Scientist: The target is an archaeal PBS lyase HEAT domain protein repeat-containing protein, possibly just one domain of it: MSSFERICKILREGTKDEKKKMLESLSQTDDPKIIDKIVSRLDDADIEIRGEAFSALLLNSNEISDILVKSLGHQSKNVRGYLALVLANRNSHEAIPSIIALADDQSAMVRSCAVGALGHLKARQAVQTIAKCLADPNIEVRKSAIKSAIDIGSPDLLESVESEDPEIRQMLESVK

The starting design is a 73-residue minibinder: MSKKEKRYKKFVKEAFVLVAKEFGDEIYLARTYFIELLDELKEIFEEPDDLTDEEIKEQAKELFEIVEELLKQ

Computed backbone of the complex, before any changes:
């Protein structure tokens, strides 16, 4: 069994401890095929394995953002959402156009993560996307959009926003 | 990998788990606070003193409790 095949088998079928040890050992890889397998662990059934994968991708000291951006089309909403957060915390500004596209995702989870990521990246080029998400049918997307409008320095987008939600009201009061 | 980087990696993993346990599998309920929690943890590791694993866990726990309290309001 090749080293790559062994890595894939452990990450898919290993015990919790085997998966954690493998993910820790791979945390500084620059191999796109291995990074792809780490990315898939963001959707592991075990929350601690998802956390190991998240940490490995966030703290990888190689320039892997291009590889991560290519994975934003993943079939799993957990992967798409968590990768948006990874890219934001890596300050991967090259990902902004792809994260803007995620703000139209079918999943409210992914839209909320995408809008939050745009705010964190200070993505002023996303002002129209953030404005659209202020009217999102999902309240958590609307909360992310309010925070991100503030983060990009466009609180003027919030002048016409009204809500009975206590958290949103508090956010709106902080900008007056 | 330095000792400081290993401790920071451990904190990132534990912060993820804490947030996900509080909000279940729908981490988007806390995505804004999760980003801010990670930024606060980075500041702790940028201080000149190396903290022990227990001190880092205690500070992360205190920050998480502050965020949790804000979410109840």
């Amino acid at each position: 069994m090749s080293s790559f095949e062994r890595i894939c088998k452990i990450l898919r079928e290993g015990t919790k401890d085997e998966k954690k040890k493998m993910l820790e050992s791979l945390s500084q890889t620059d191999d796109p095929k291995i990074i792809d397998k780490i990315v898939s662990r963001l959707d592991d059934a075990d929350i601690e394995i998802r956390g190991e994968a998240f940490s490995a991708l966030l703290l990888n000291s190689n320039e892997i953002s291009d590889i991560l951006v290519k994975s934003l089309g993943h079939q799993s909403k957990n992967v798409r959402g968590y990768l948006a957060l990874v890219l934001a915390n890596r300050n991967s500004h090259e990902a902004i156009p792809s994260i803007i596209a995620l703000a139209d995702d079918q999943s409210a989870m992914v839209r909320s993560c995408a809008v939050g990521a745009l705010g964190h990246l200070k993505a002023r080029q996303a002002v129209q996307t953030i404005a659209k998400c202020l009217a999102d049918p999902n309240i958590e997307v609307r909360k992310s959009a309010i925070k991100s409008a503030i983060d990009i320095g466009s609180p003027d987008l919030l002048e016409s926003v009204e809500s009975e939600d206590p958290e949103i009201r508090q956010m709106l009061e902080s900008v007056k | 990998m330095s000792k400081k980087e290993k401790r920071y990696k451990k904190f990132v993993k534990e912060a993820f788990v804490l947030v996900a346990k509080e909000f279940g599998d729908e981490i988007y309920l806390a995505r804004t606070y999760f980003i801010e929690l990670l930024d606060e943890l980075k500041e702790i590791f940028e201080e000149p003193d190396d903290l022990t694993d227990e001190e880092i866990k205690e500070q992360a726990k205190e920050l998480f409790e502050i965020v949790e309290e804000l979410l109840k309001q």

How does it sit on the target?

Colleague: The prediction cannot place it with any confidence. All the structures and binding effects we discuss come from a model that predicts and assesses the interface, and none is measured.

Scientist: The first trial is Y8L, in the binder's first helix. Is it correct to say that it outperforms the starting design?

Colleague: Correct, it is predicted to bind better, and it becomes the running best. The binder now has a defined pose, with its L8 against target L59. A flexible aliphatic side chain probably fits beside that leucine more easily than tyrosine's bulky ring.

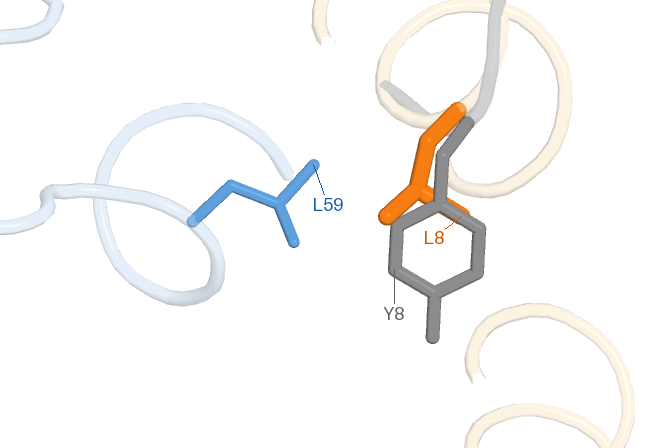
Y8L beside target L59, with the old side chain in gray, the new one in orange and target residues in blue. These views use one predicted model apiece and draw its polar contacts as dashes; a bond that most other predictions lack is treated as absent in the text.

Scientist: Rank K9W against the running best. Which binds more strongly?

Colleague: The variant appears stronger in the prediction, so W9 is kept. The binder's lysine forms a salt bridge with target E52 and lies against S55, A56 and L59. Tryptophan gives up the salt bridge and L59, keeps S55 and A56, and reaches target L23, E24 and S27. It also makes a hydrogen bond to E52 and a backbone hydrogen bond to S55. The broader coverage seems to outweigh the lost charge pair.

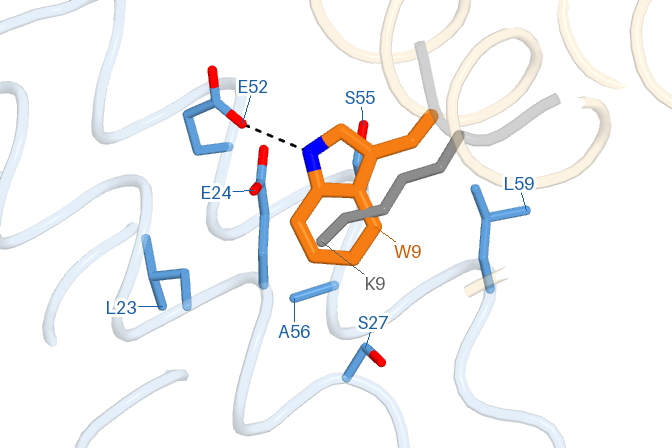
K9W among target L23, E24, S27, E52, S55, A56 and L59.

Scientist: Is L8F worth synthesizing if my goal is tighter binding?

Colleague: No, it is expected to bind far worse. Where leucine rests on target L59, phenylalanine leaves the binder without a reliable pose. Tyrosine does the same, which suggests that the trouble here is the aromatic ring itself.

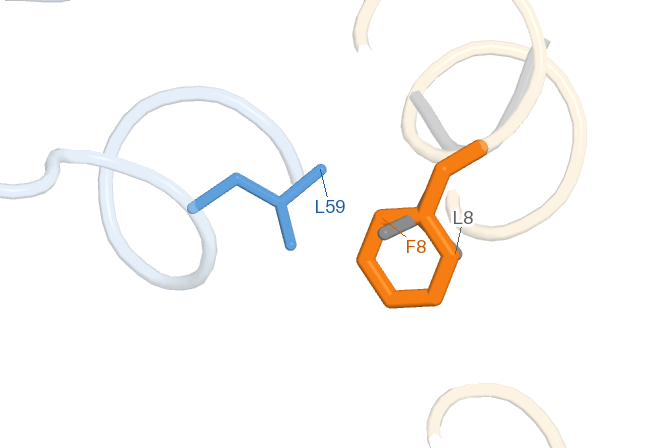
L8F laid onto the earlier design's pose, beside target L59.

Scientist: True or false: making A20E and I35Q together changes binding very little.

Colleague: False. Predicted binding improves, and both are carried forward. In the first helix, binder E20 keeps alanine's contact with target I47 and adds a salt bridge to R50 and a hydrogen bond to Y82. In the second helix, binder I35 leans on target L85 and H120, with a backbone hydrogen bond to N89, whereas glutamine hydrogen-bonds to both N89 and H120.

Both replacements find polar partners, but I cannot divide the credit. The pose also shifts, and binder E36 loses its salt bridge with target K147.

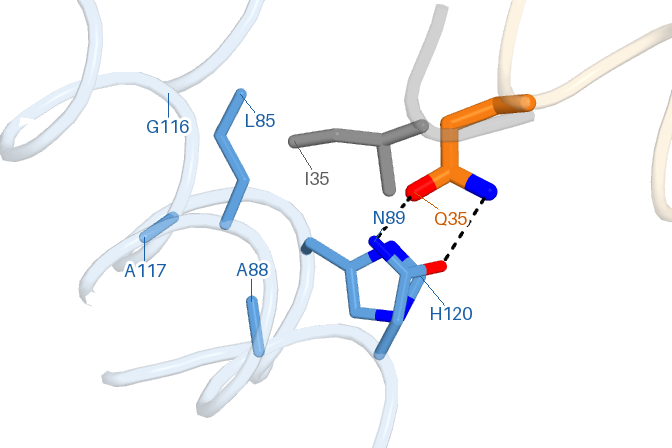
I35Q with target L85, A88, N89, G116, A117 and H120.

Scientist: Is binding enhanced by F16A with E20I?

Colleague: No, it is predicted to be greatly diminished, with no dependable pose. In the running best, binder F16 nestles among target R50, G51, F54 and Y82. Alanine removes that ring, while isoleucine cannot make binder E20's polar bonds to target R50 and Y82. Either loss, or both, could be responsible.

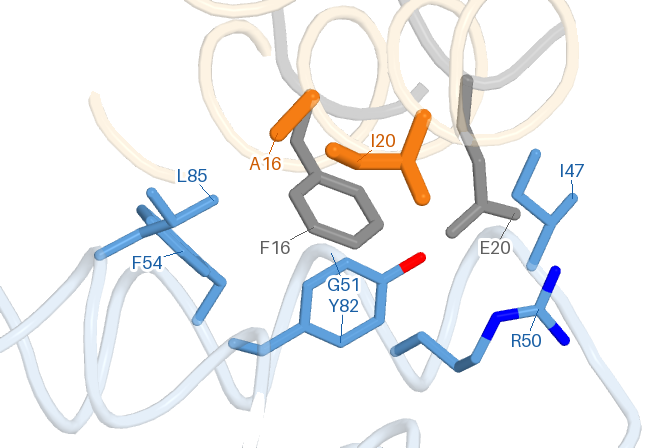
F16A and E20I laid onto the earlier pose, with target I47, R50, G51, F54, Y82 and L85.

Scientist: Is it correct to say that T32S outperforms the running best?

Colleague: No, it underperforms in the prediction. Binder T32, in the second helix, has no lasting contact with the target, and serine only grazes target K147. Elsewhere, binder I27 loses a backbone hydrogen bond to target E140, but the contacts at the replaced position don't explain the drop.

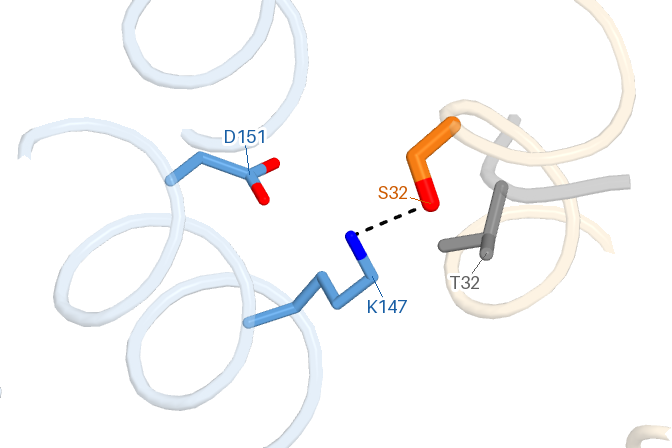
T32S near target K147 and D151, with the old binder laid onto the new pose.

Scientist: Which binds more strongly, W9F or the running best?

Colleague: Neither; they look equivalent as modelled, so W9 stays. Phenylalanine covers much the same patch, target E24, S27, E52, S55 and A56, and trades L23 for L59. It lacks tryptophan's hydrogen bond to target E52, so I infer that a broad aromatic face matters more than that bond.

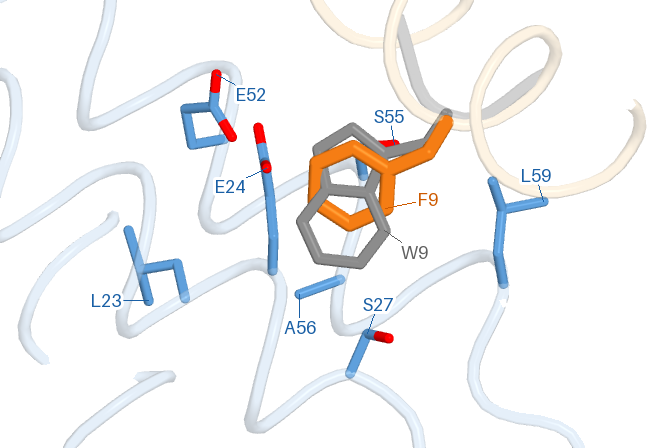
W9F among target L23, E24, S27, E52, S55, A56 and L59.

Scientist: Would L8V with K10E be worth making for tighter binding?

Colleague: No, the pair is predicted to bind worse. Valine still touches target L59, as leucine does. Binder K10 only brushes target E24, but glutamate there puts a negative charge near both E24 and E52. Repulsion is a plausible cause, though the shorter valine may also contribute.

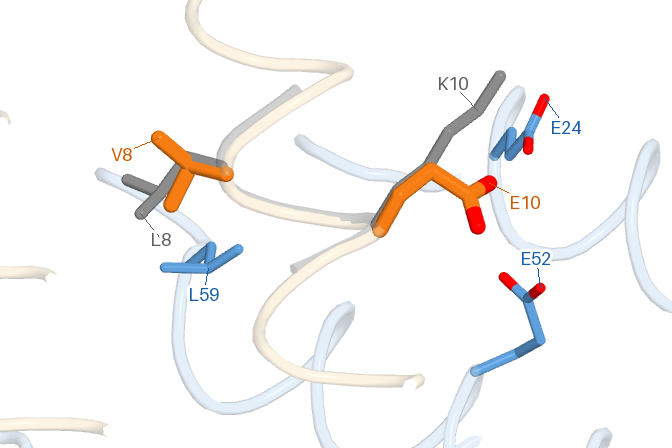
L8V and K10E with target E24, E52 and L59.

Scientist: True or false: K21P makes little difference to binding.

Colleague: False. Computed binding deteriorates sharply, and the binder's placement becomes uncertain. Its K21 belongs to the first helix and rests against target I47. Proline lacks the backbone amide hydrogen that a helix uses, so it may distort this stretch as well as remove the lysine's contact.

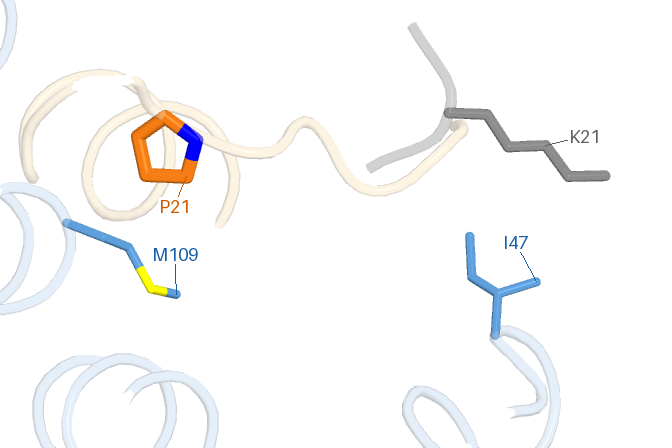
K21P laid onto the earlier pose, near target I47 and M109.

Scientist: Does K57E enhance binding?

Colleague: Yes, predicted binding is enhanced, and this becomes the running best. Yet neither lysine nor glutamate makes steady contact with the target from this spot in the third helix. Elsewhere, binder E20 gains packing against target Y82, binder F34 meets target L85, and binder Q35 adds a backbone hydrogen bond to target N89. The effect looks indirect, and the contacts don't reveal its cause.

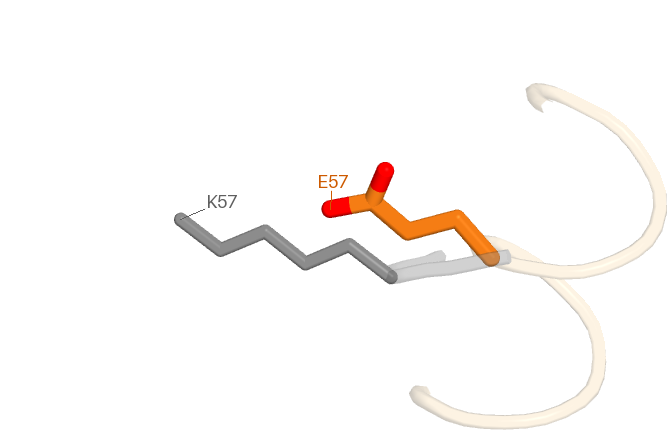
K57E, with the old binder laid onto the new pose and no target residue close enough to draw.

Scientist: Is it correct that Y28V binds better than the running best?

Colleague: No, it is modelled as weaker. Binder Y28, in the second helix, lies across target A108, M109, S112 and E140, with a backbone hydrogen bond to E140. Valine touches only target E140 and S144 and loses that bond. It is probably too short to span the surface that the ring covers.

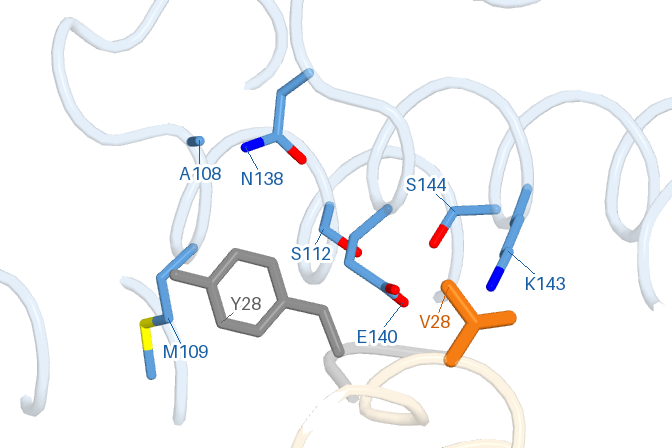
Y28V with target A108, M109, S112, N138, E140, K143 and S144.

Scientist: How does Y28F with L71P rank against the running best?

Colleague: They look equivalent in the prediction, and neither replacement is kept. Phenylalanine reproduces tyrosine's contacts, including the backbone hydrogen bond to target E140. In the third helix, binder L71 has no steady partner on the target, and proline just skims target E167. The tyrosine hydroxyl seems dispensable, although the two replacements could be offsetting each other.

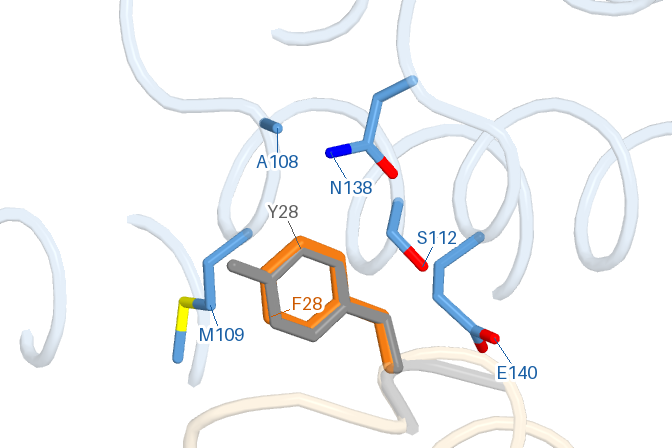
Y28F with target A108, M109, S112, N138 and E140.

Scientist: Is D39Y worth synthesizing for tighter binding?

Colleague: Probably not. Predicted binding looks unchanged, so D39 stays. That aspartate, in the binder's second helix, hydrogen-bonds to target N89 and H120, while tyrosine holds no contact. Binder Q35 picks up a hydrogen bond to target H120, which may compensate, or the aspartate's bonds may simply be worth little.

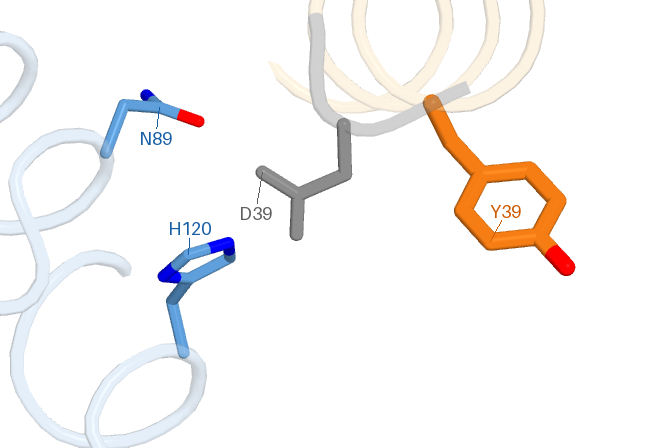
D39Y beside target N89 and H120.

Scientist: True or false: F16E changes binding very little.

Colleague: False. It is predicted to bind far worse, and no convincing pose remains. Glutamate takes away the ring that sits among target R50, G51, F54 and Y82. It could in principle pair with that arginine, but burying a charge is costly. With only one replacement made, this trial points to binder F16 as an anchor.

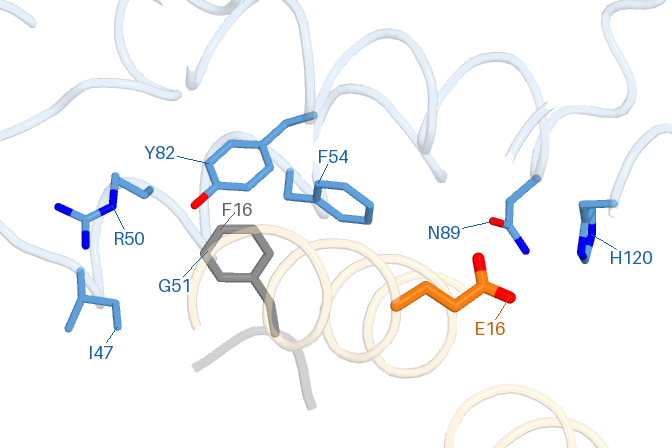
F16E laid onto the earlier pose, with target residues including I47, R50, G51, F54 and Y82.

Scientist: Is binding enhanced by D25F?

Colleague: Yes, the prediction improves, and F25 is carried forward. The aspartate, in the loop between the binder's first two helices, has no steady hold on the target. Phenylalanine settles against target Y82 and L85, plausibly covering nonpolar surface that a carboxylate suits poorly. Next door, binder E26 gains contact with target M109 and a backbone hydrogen bond to S112, and binder R31 adds a hydrogen bond to that serine's backbone.

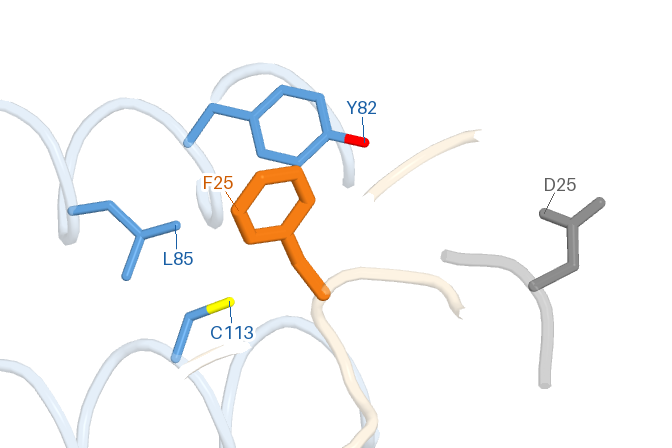
D25F with target Y82, L85 and C113, the old binder laid onto the new pose.

Scientist: Is it correct to say that R31Y outperforms the running best?

Colleague: No, it is expected to underperform. From the second helix, binder R31 lies along target L85, S112 and C113 and hydrogen-bonds to S112 and S144. Tyrosine exchanges all that for contact with target G116 and a hydrogen bond to its backbone. Binder E26 also loses its bond to target S112. Arginine's reach and multiple hydrogen bond donors likely suit these serines better than a rigid ring does.

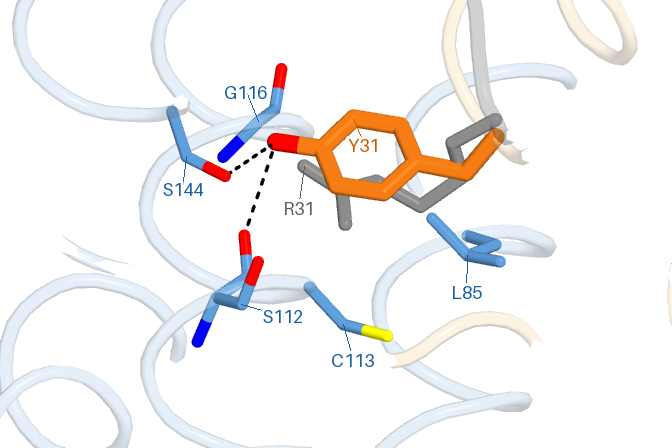
R31Y with target L85, S112, C113, G116 and S144.

Scientist: Rank V17I against the running best. Which is stronger?

Colleague: Neither, as computed, so V17 stays. Both side chains reach from the first helix to target I47 and E48, and the extra carbon finds no new partner. Binder K13 gains a salt bridge with target E52 but also comes near the like charge of target K20, and those effects may cancel.

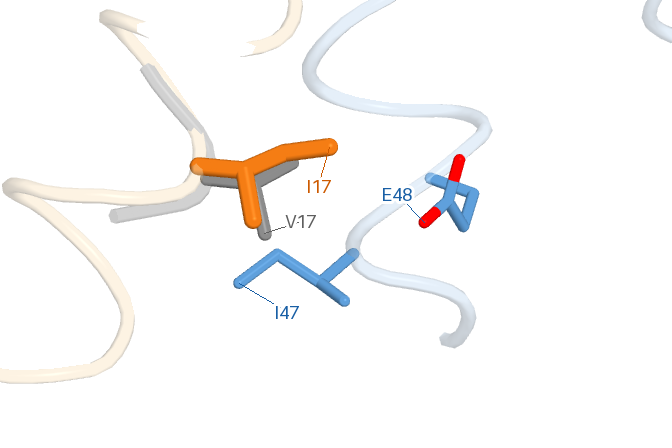
V17I beside target I47 and E48.

Scientist: If I want tighter binding, is I27N worth making?

Colleague: Probably not. Modelled binding is about the same, and I27 stays. This binder loop residue rests on target E140, which asparagine hardly reaches. Meanwhile binder E26 gains contact with target E140 and a hydrogen bond to N138, perhaps making up the difference.

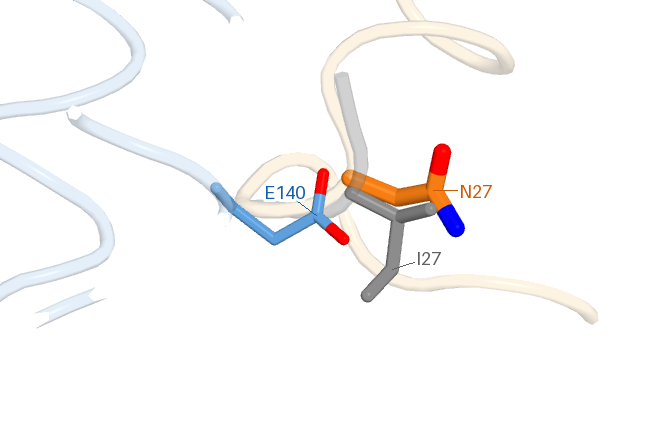
I27N beside target E140.

Scientist: Which design is best overall?

Colleague: The one carrying Y8L, K9W, A20E, D25F, I35Q and K57E. It is predicted to bind far better than the start, with a confidently modelled interface. Its sequence is: MSKKEKRLWKFVKEAFVLVEKEFGFEIYLARTYFQELLDELKEIFEEPDDLTDEEIEEQAKELFEIVEELLKQ

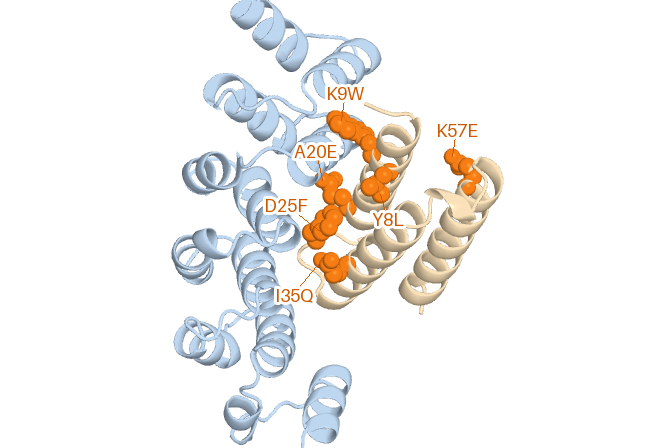
The whole final complex, with the target in pale blue, the binder in pale orange and side chains that differ from the start as orange spheres.

Scientist: What does this target want from a binder?

Colleague: Along the binder's first helix, the predictions favor leucine at position 8 against target L59, and tryptophan or phenylalanine at 9 over the patch around target S27 and S55. They strongly favor keeping phenylalanine at 16, beside target F54 and Y82. Further along, they favor phenylalanine at 25 on target Y82 and L85, and an aromatic ring at 28. In the final design, binder Y28 keeps its backbone bond to target E140 but lies against K143, S144, K147 and M171.

Around those side chains, the favored polar contacts are binder R31 with target S112 and S144, binder E20 with target R50 and Y82, and binder Q35 with target N89, though the last two are supported only as a pair. Glutamate at binder position 57 is also favored, without a direct contact to explain it.

On the binder, the predictions argue against an aromatic ring at 8, glutamate at 16, proline at 21, valine at 28, tyrosine at 31 and serine at 32. More tentatively, they discourage a negative charge at 10, close to the target's acidic E24 and E52.